The target is a bacterial DUF3795 domain-containing protein.

Target sequence: MEKMIAYCGIKCSECPAFLATQKDDDNERKKVAEMWSKQFNAEIKPEDINCDGCLTEGGRLVDYCRVCEIRKCAREKRVENCAHCDDYGCEKLNKFITNVPDAKATLEEIRKSL

Starting minibinder sequence: QEELKEFLKKQSISSFYQPYMIIKHRRKKRAEENGDKDYDEEQQDKEMKKKMKRMIAIKKELQQ

Modelled complex:
Amino acid sequence: MEKMIAYCGIKCSECPAFLATQKDDDNERKKVAEMWSKQFNAEIKPEDINCDGCLTEGGRLVDYCRVCEIRKCAREKRVENCAHCDDYGCEKLNKFITNVPDAKATLEEIRKSL
Amino acid sequence: QEELKEFLKKQSISSFYQPYMIIKHRRKKRAEENGDKDYDEEQQDKEMKKKMKRMIAIKKELQQ
């Protein structure tokens, strides 16, 4: 799969954590952890860089993905992503995409192509 | 630094949400485990969102 779009519109194929996980490359995990730690002045460890994308059925997910309300909702409704949902524009999604314009644009593009 | 700039160029804007949520979730869990009633989730969230927006602006400048 050349492109992977998360339920919420994030492009996993452009996410360093997803890419490092796909390669199963611990050196890449170390690089991602170091860069994100510097960018956010926080501690992110290589062990945190394990993500097969939120569409995964039994793969690895970062801890917050397991409690993500958008992921739970999309999976319950059996939609490919929020662009396919009849309730597109719900409060859960709008709170998220207000801060992530890139994901909003991706979902809007998908909706136009339906 | 040069290495950080190259990383920013490759990273999609939407993927900044990953480290933001990882840190937010961890800090909330640690505050709960330590019984830190003074933990200000709203203030921490504002600081993190400001950092995310700053990095997005830097990335856009690098890509012109």

Nothing here was measured: every structure and every effect on binding is a model's prediction.

Problem 1. What do the binder substitutions Ile13Val and Lys51Arg do to the starting design?

Solution. Predicted binding is about the same, so the starting design remains the current lead. The smaller valine still rests against target Asp102. Arginine, long and positive like lysine, preserves both the packing against target Phe40 and the hydrogen bond to its backbone.

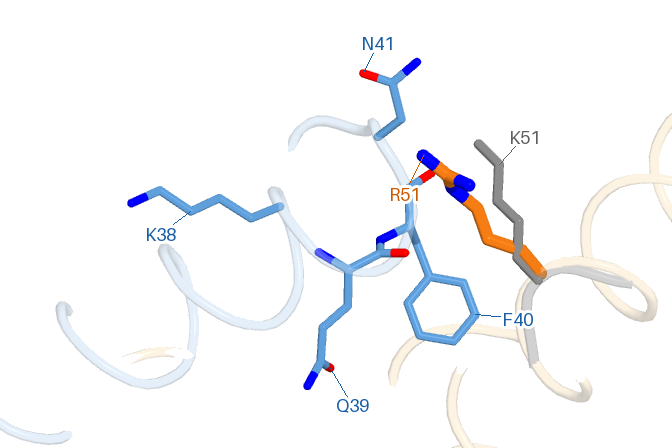
Lys51Arg, with the old side chain gray, the new one orange, and target Lys38, Gln39, Phe40 and Asn41 blue. These views use one predicted model apiece and draw its polar contacts as dashes; the text goes by what most predictions agree on, which may be fewer bonds.

Problem 2. How does a variant with Leu4Met in the binder's first helix and Ile22Met in its second compare?

Solution. It is predicted to bind about as tightly, and is set aside. Both flexible methionines reach further: Met4 adds target Lys38 to Met35 and Gln39, while Met22 adds target Trp36 to Val62 and Tyr64. Touching more surface need not bring a gain.

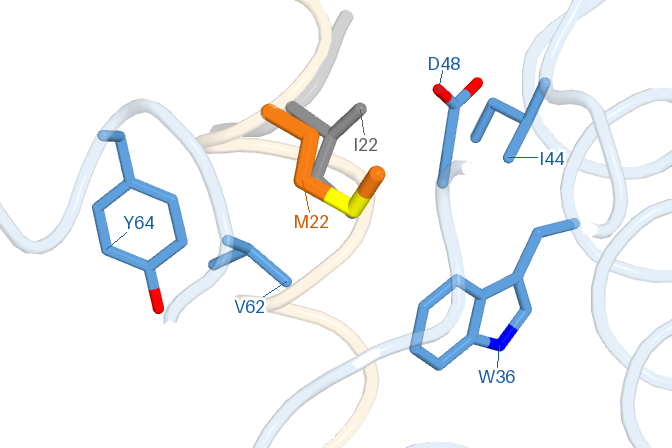
Ile22Met among target Trp36, Ile44, Val62 and Tyr64.

Problem 3. What follows from combining Gln18Phe, Ile22Met and Arg26Leu?

Solution. Modelled affinity holds level, and the current lead stays. Phe18 gives up glutamine's hydrogen bond to target Tyr64 and lies against Trp36, Val62 and Cys65, while Met22 trades target Tyr64 for Ile44. Leu26 cannot form arginine's salt bridge to target Asp48 or its hydrogen bond to the Glu43 backbone. New hydrophobic packing may offset the polar losses.

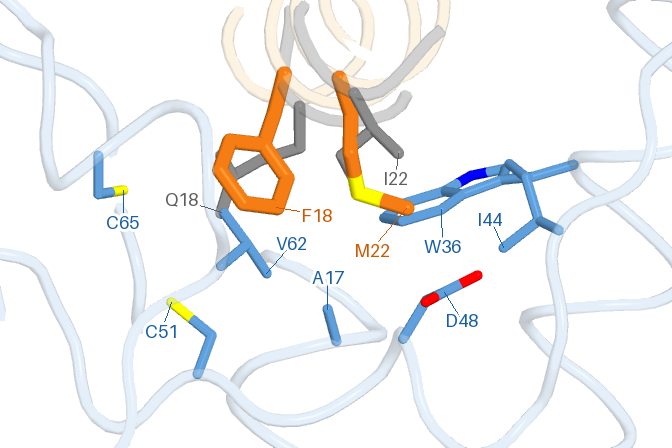
Gln18Phe and Ile22Met with target Trp36, Ile44, Val62 and Cys65.

Problem 4. Ser15Asp and Lys49Glu make the binder more negative. What is the effect?

Solution. Predicted binding hardly moves, and neither is kept. Binder position 15 shifts from target Cys15 to Pro16, and Glu49 only grazes target Asn99, where lysine had packed. Neither carboxylate finds a salt bridge, which may be why the added charge brings nothing.

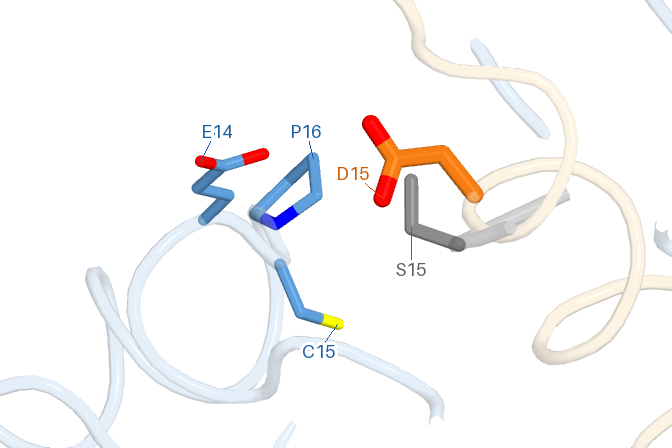
Ser15Asp beside target Glu14, Cys15 and Pro16.

Problem 5. How do Ile23Thr and Arg27Met, both in the second helix, fare?

Solution. The variant matches the current lead in predicted affinity and does not replace it. The smaller, polar Thr23 keeps target Ala42 but loses Phe40 and Ile44, and Met27 makes no lasting contact. Binder Ile22 picks up target Trp36 and Ile44, perhaps compensating.

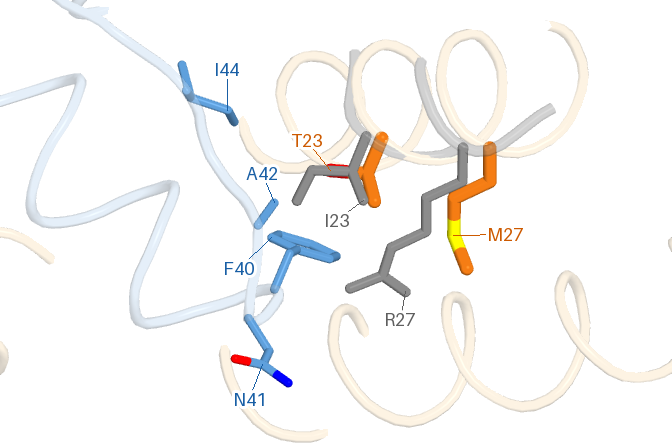
Ile23Thr and Arg27Met with target Phe40, Asn41, Ala42 and Ile44.

Problem 6. What happens when Gln18Phe is paired with Tyr20Lys?

Solution. No real change in binding is predicted, so the current lead stands. Phe18 settles into a largely hydrophobic target patch that includes Cys15, Trp36 and Val62. Lys20 loses the tyrosine's contact with target Phe40, which binder Phe16 now meets. The effects may cancel, or each may be small.

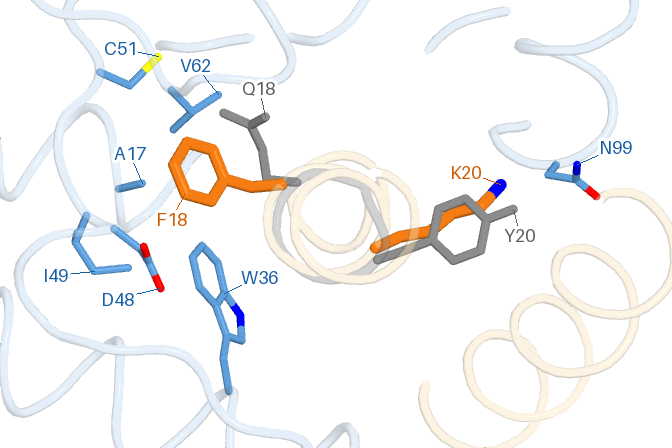
Gln18Phe and Tyr20Lys with target Ala17, Trp36, Cys51, Val62 and Asn99.

Problem 7. Where do Pro19Ala, Ile22Met and Arg27Ile leave the design?

Solution. Its computed affinity is essentially unchanged, and none is carried forward. Alanine covers target Trp36 and Phe40 as proline did, suggesting that the ring is dispensable. Met22 exchanges target Tyr64 for Trp36 and Ile44, and Ile27 gives up only marginal contacts.

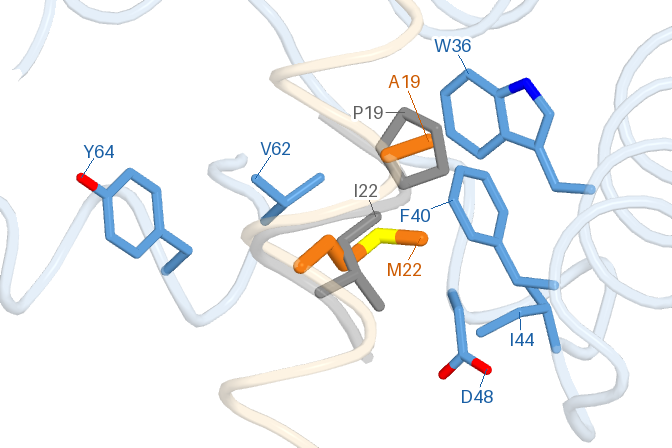
Ile22Met and Pro19Ala with target Trp36, Phe40, Ile44 and Val62.

Problem 8. What is the result of making Glu3Asp, Tyr17Leu, Met21Phe and Ile22Val together?

Solution. This variant is predicted to bind far more weakly and is discarded. It cannot be placed reliably on the target, so only the old contacts offer clues. Binder Tyr17 lay against target Ile10, Phe96 and Val100, Met21 against target Tyr64, and Ile22 against target Val62 and Tyr64; Glu3 merely brushed target Met35. Reshaping three nearby hydrophobic side chains at once plausibly spoils the second helix's fit, but no single substitution can be blamed.

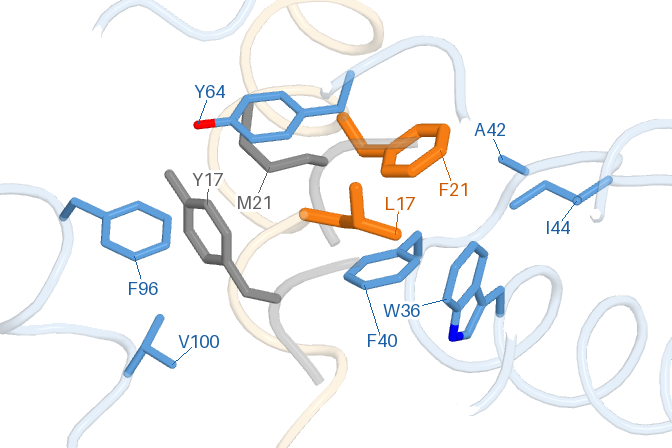
Tyr17Leu and Met21Phe with target Tyr64, Phe96 and Val100.

Problem 9. Leu4Met, Pro19Ala, Ile23Val and Lys53Phe span all three binder helices. How does this variant do?

Solution. It is predicted to bind more tightly and becomes the current lead. Phe53 lays its ring against target Asn99, whereas lysine had no stable partner, and binder Tyr17 now reaches that residue too. Met4 adds target Lys38. Ala19 retains target Trp36 and Phe40, and Val23 retains target Phe40, Ala42 and Ile44, a nonpolar patch that the similarly sized threonine mostly lost. Leu4Met and Pro19Ala appeared earlier without a gain, making Phe53 a tempting explanation, but its effect is not isolated.

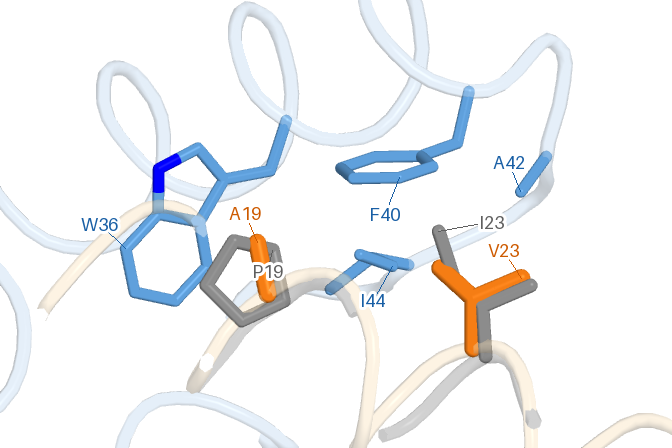
Ile23Val and Pro19Ala with target Trp36, Phe40, Ala42 and Ile44.

Problem 10. What do Gln18Phe and Lys51Arg do to this lead?

Solution. Tighter binding is predicted, and both are adopted. In this background Gln18 packed only against target Tyr64; phenylalanine reaches target Cys15, Val62 and Cys65, nonpolar neighbours suited to an aromatic ring. Arg51 stays against target Phe40 but moves its hydrogen bond to the Gln39 backbone. Both substitutions appeared in earlier variants that changed little, so the benefit seems to depend on their pairing or on the surrounding sequence.

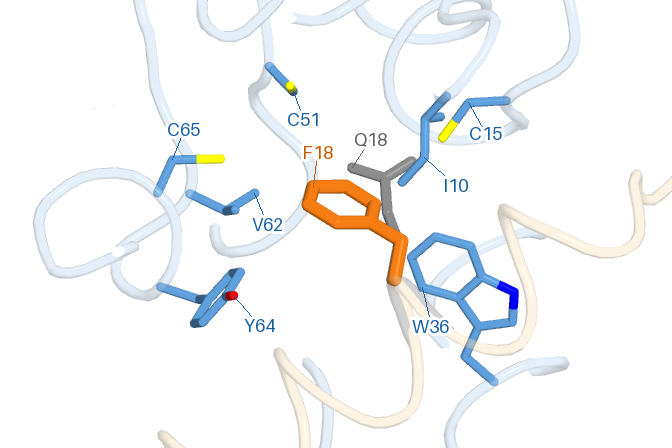
Gln18Phe among target Cys15, Trp36, Val62, Tyr64 and Cys65.

Problem 11. How does the binder respond to Leu8Tyr, Phe16Met, Met21Leu and Ile22Ala?

Solution. Expected affinity stays roughly where it was, as does the current lead. Ala22 is too short to do more than skim target Trp36 and Val62, while Tyr8 gains packing against target Gln39, possibly balancing that loss. Leu21 holds on to target Tyr64, and Met16, like the phenylalanine before it, scarcely meets target Phe40.

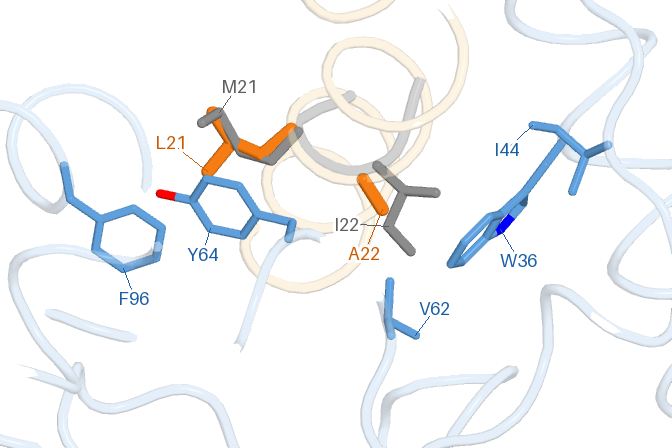
Ile22Ala and Met21Leu with target Trp36, Val62 and Tyr64.

Problem 12. What comes of Ser14Ala, Phe16Leu and Lys46Arg?

Solution. The variant is predicted to bind more tightly, and takes over as the current lead. Leu16 packs against target Phe40, which the bulkier phenylalanine only brushed. Ala14 loses serine's side-chain hydrogen bond to target Asp102, but keeps the one from its own backbone and still touches target Ile10. Arg46 has no lasting target contact. A better fit at position 16 and alanine's preference for helices could both contribute, though their shares cannot be separated.

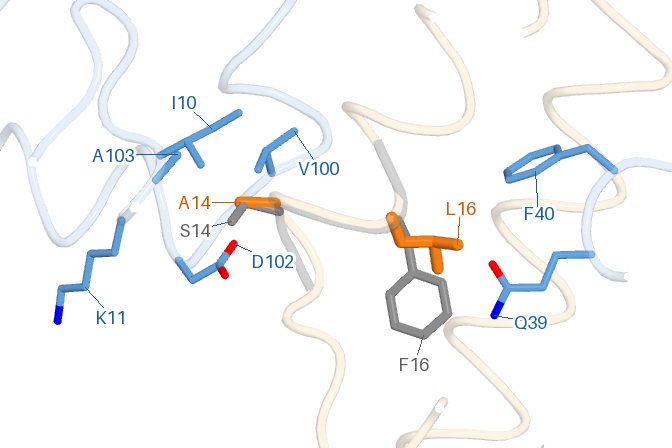
Ser14Ala and Phe16Leu with target Ile10, Gln39, Phe40 and Asp102.

Problem 13. How does a variant carrying Arg26Leu and Gln44Gly compare?

Solution. It is predicted to bind more weakly, so the current lead is retained. Leu26 forfeits the salt bridge to target Asp48 and the hydrogen bond to the Glu43 backbone, and hardly reaches target Ile44. Binder position 44 has no steady hold on the target, but glycine may loosen the third helix. Since Arg26Leu was tolerated in variant 3, the cost could come from the glycine, or from polar losses that now go uncompensated.

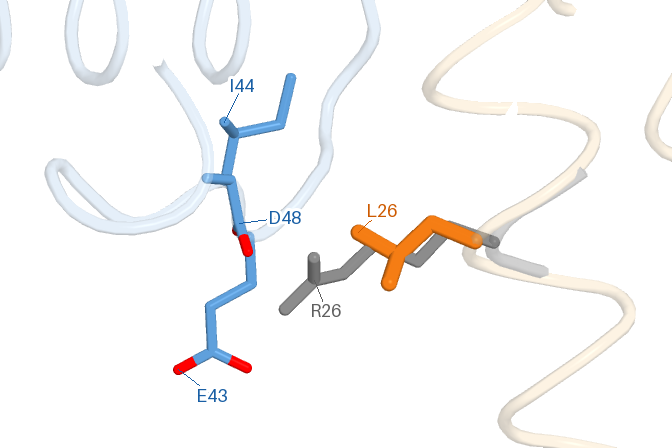
Arg26Leu beside target Glu43, Ile44 and Asp48.

Problem 14. What is the effect of Gln1Asp, Ile22Met and Ile58Leu?

Solution. Predicted binding weakens, and all three are dropped. Met22 adds target Ile44, while binder Phe18 shifts from target Cys15 to Trp36, so the longer side chain may be nudging the ring out of place. Asp1 makes only glancing contact with target Lys38, and Leu58 has no steady partner on the target.

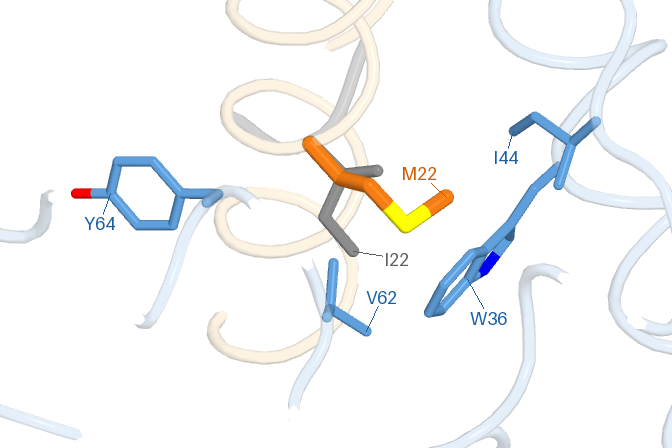
Ile22Met with target Trp36, Ile44, Val62 and Tyr64.

Problem 15. What if Gln1Asp and Ile22Met come with Ile13Val instead?

Solution. This variant is also predicted to bind more weakly than the current lead, which stays. Met22 and Phe18 rearrange in the same way. In addition, Val13 loosens its contact with target Pro101, and binder Ser12 loses its hydrogen bond to the target Glu14 backbone. The repeated shift suggests that methionine suits this lead poorly. However, it was tolerated earlier, even alongside Phe18, and Gln1Asp is common to both weaker variants, so the cause remains open.

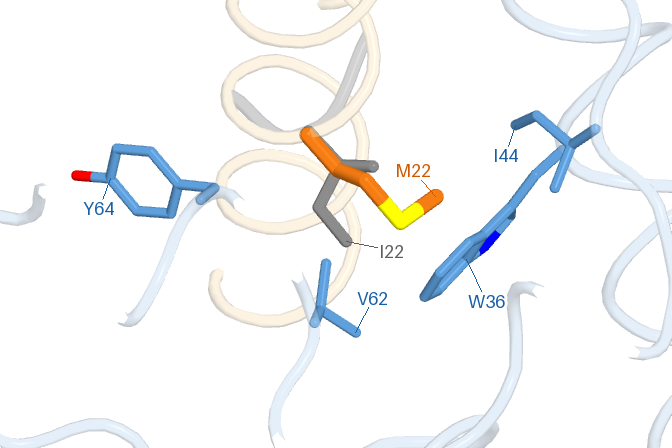
Ile22Met amid target Trp36, Ile44, Val62 and Tyr64.

Problem 16. How do Ser12Thr, Phe18Leu, His25Phe and Arg27Gln fare together?

Solution. Weaker binding is predicted, and the variant is passed over. Leu18 touches target Ile10 and Cys15 but no longer reaches Val62, Tyr64 or Cys65. The other changes look milder: Thr12 still bonds to target Glu14, Phe25 keeps histidine's partners, and Gln27 swaps bonds to the target backbone at Phe40 and Asn41 for bonding at Glu43. Losing the ring at position 18 is a likely cause, though it is not tested alone.

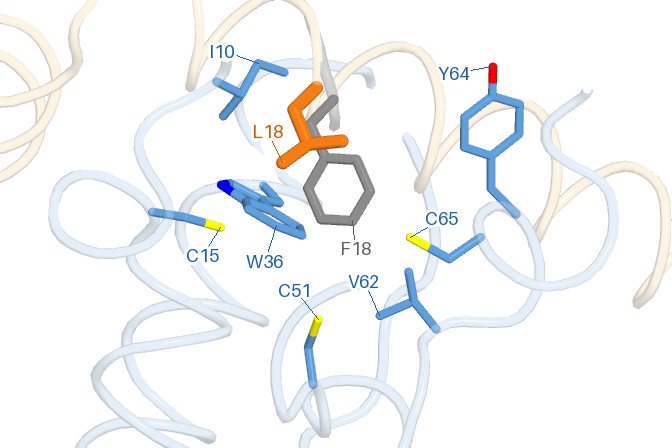
Phe18Leu among target Ile10, Cys15, Val62, Tyr64 and Cys65.

The best design overall is variant 12, which has a confidently modelled interface and is predicted to bind far more tightly than the start. It carries Leu4Met, Ser14Ala, Phe16Leu, Gln18Phe, Pro19Ala, Ile23Val, Lys46Arg, Lys51Arg and Lys53Phe.

Final sequence: QEEMKEFLKKQSIASLYFAYMIVKHRRKKRAEENGDKDYDEEQQDREMKKRMFRMIAIKKELQQ

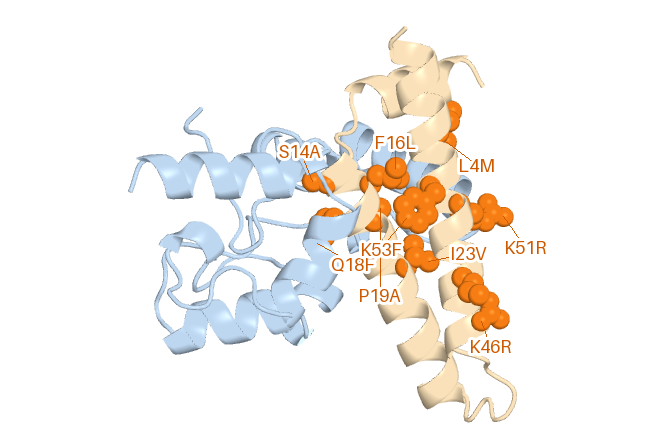
The final complex, with the target pale blue, the binder pale orange and the side chains that differ from the start as orange spheres.

The predictions favor a binder whose second helix carries a mostly hydrophobic interface. Aromatic rings suit position 17, against target Phe96 and Val100, and position 18, against target Cys15, Val62, Tyr64 and Cys65. Small or medium aliphatic side chains suit positions 16, 19, 22 and 23 around target Trp36 and Phe40, and alanine suffices at 14, where the backbone bonds to target Asp102. The other helices flank this core: binder Met4 and Phe7 cover target Met35, Arg51 meets target Phe40, and Phe53 meets target Asn99. Binder Arg26 supplies a positive partner for target Asp48.

The predictions argue against reshaping binder positions 17, 21 and 22 together. With less certainty about the individual causes, they also disfavor shrinking Phe18 to leucine, combining Met22 with Asp1, and removing Arg26 while putting glycine into the third helix.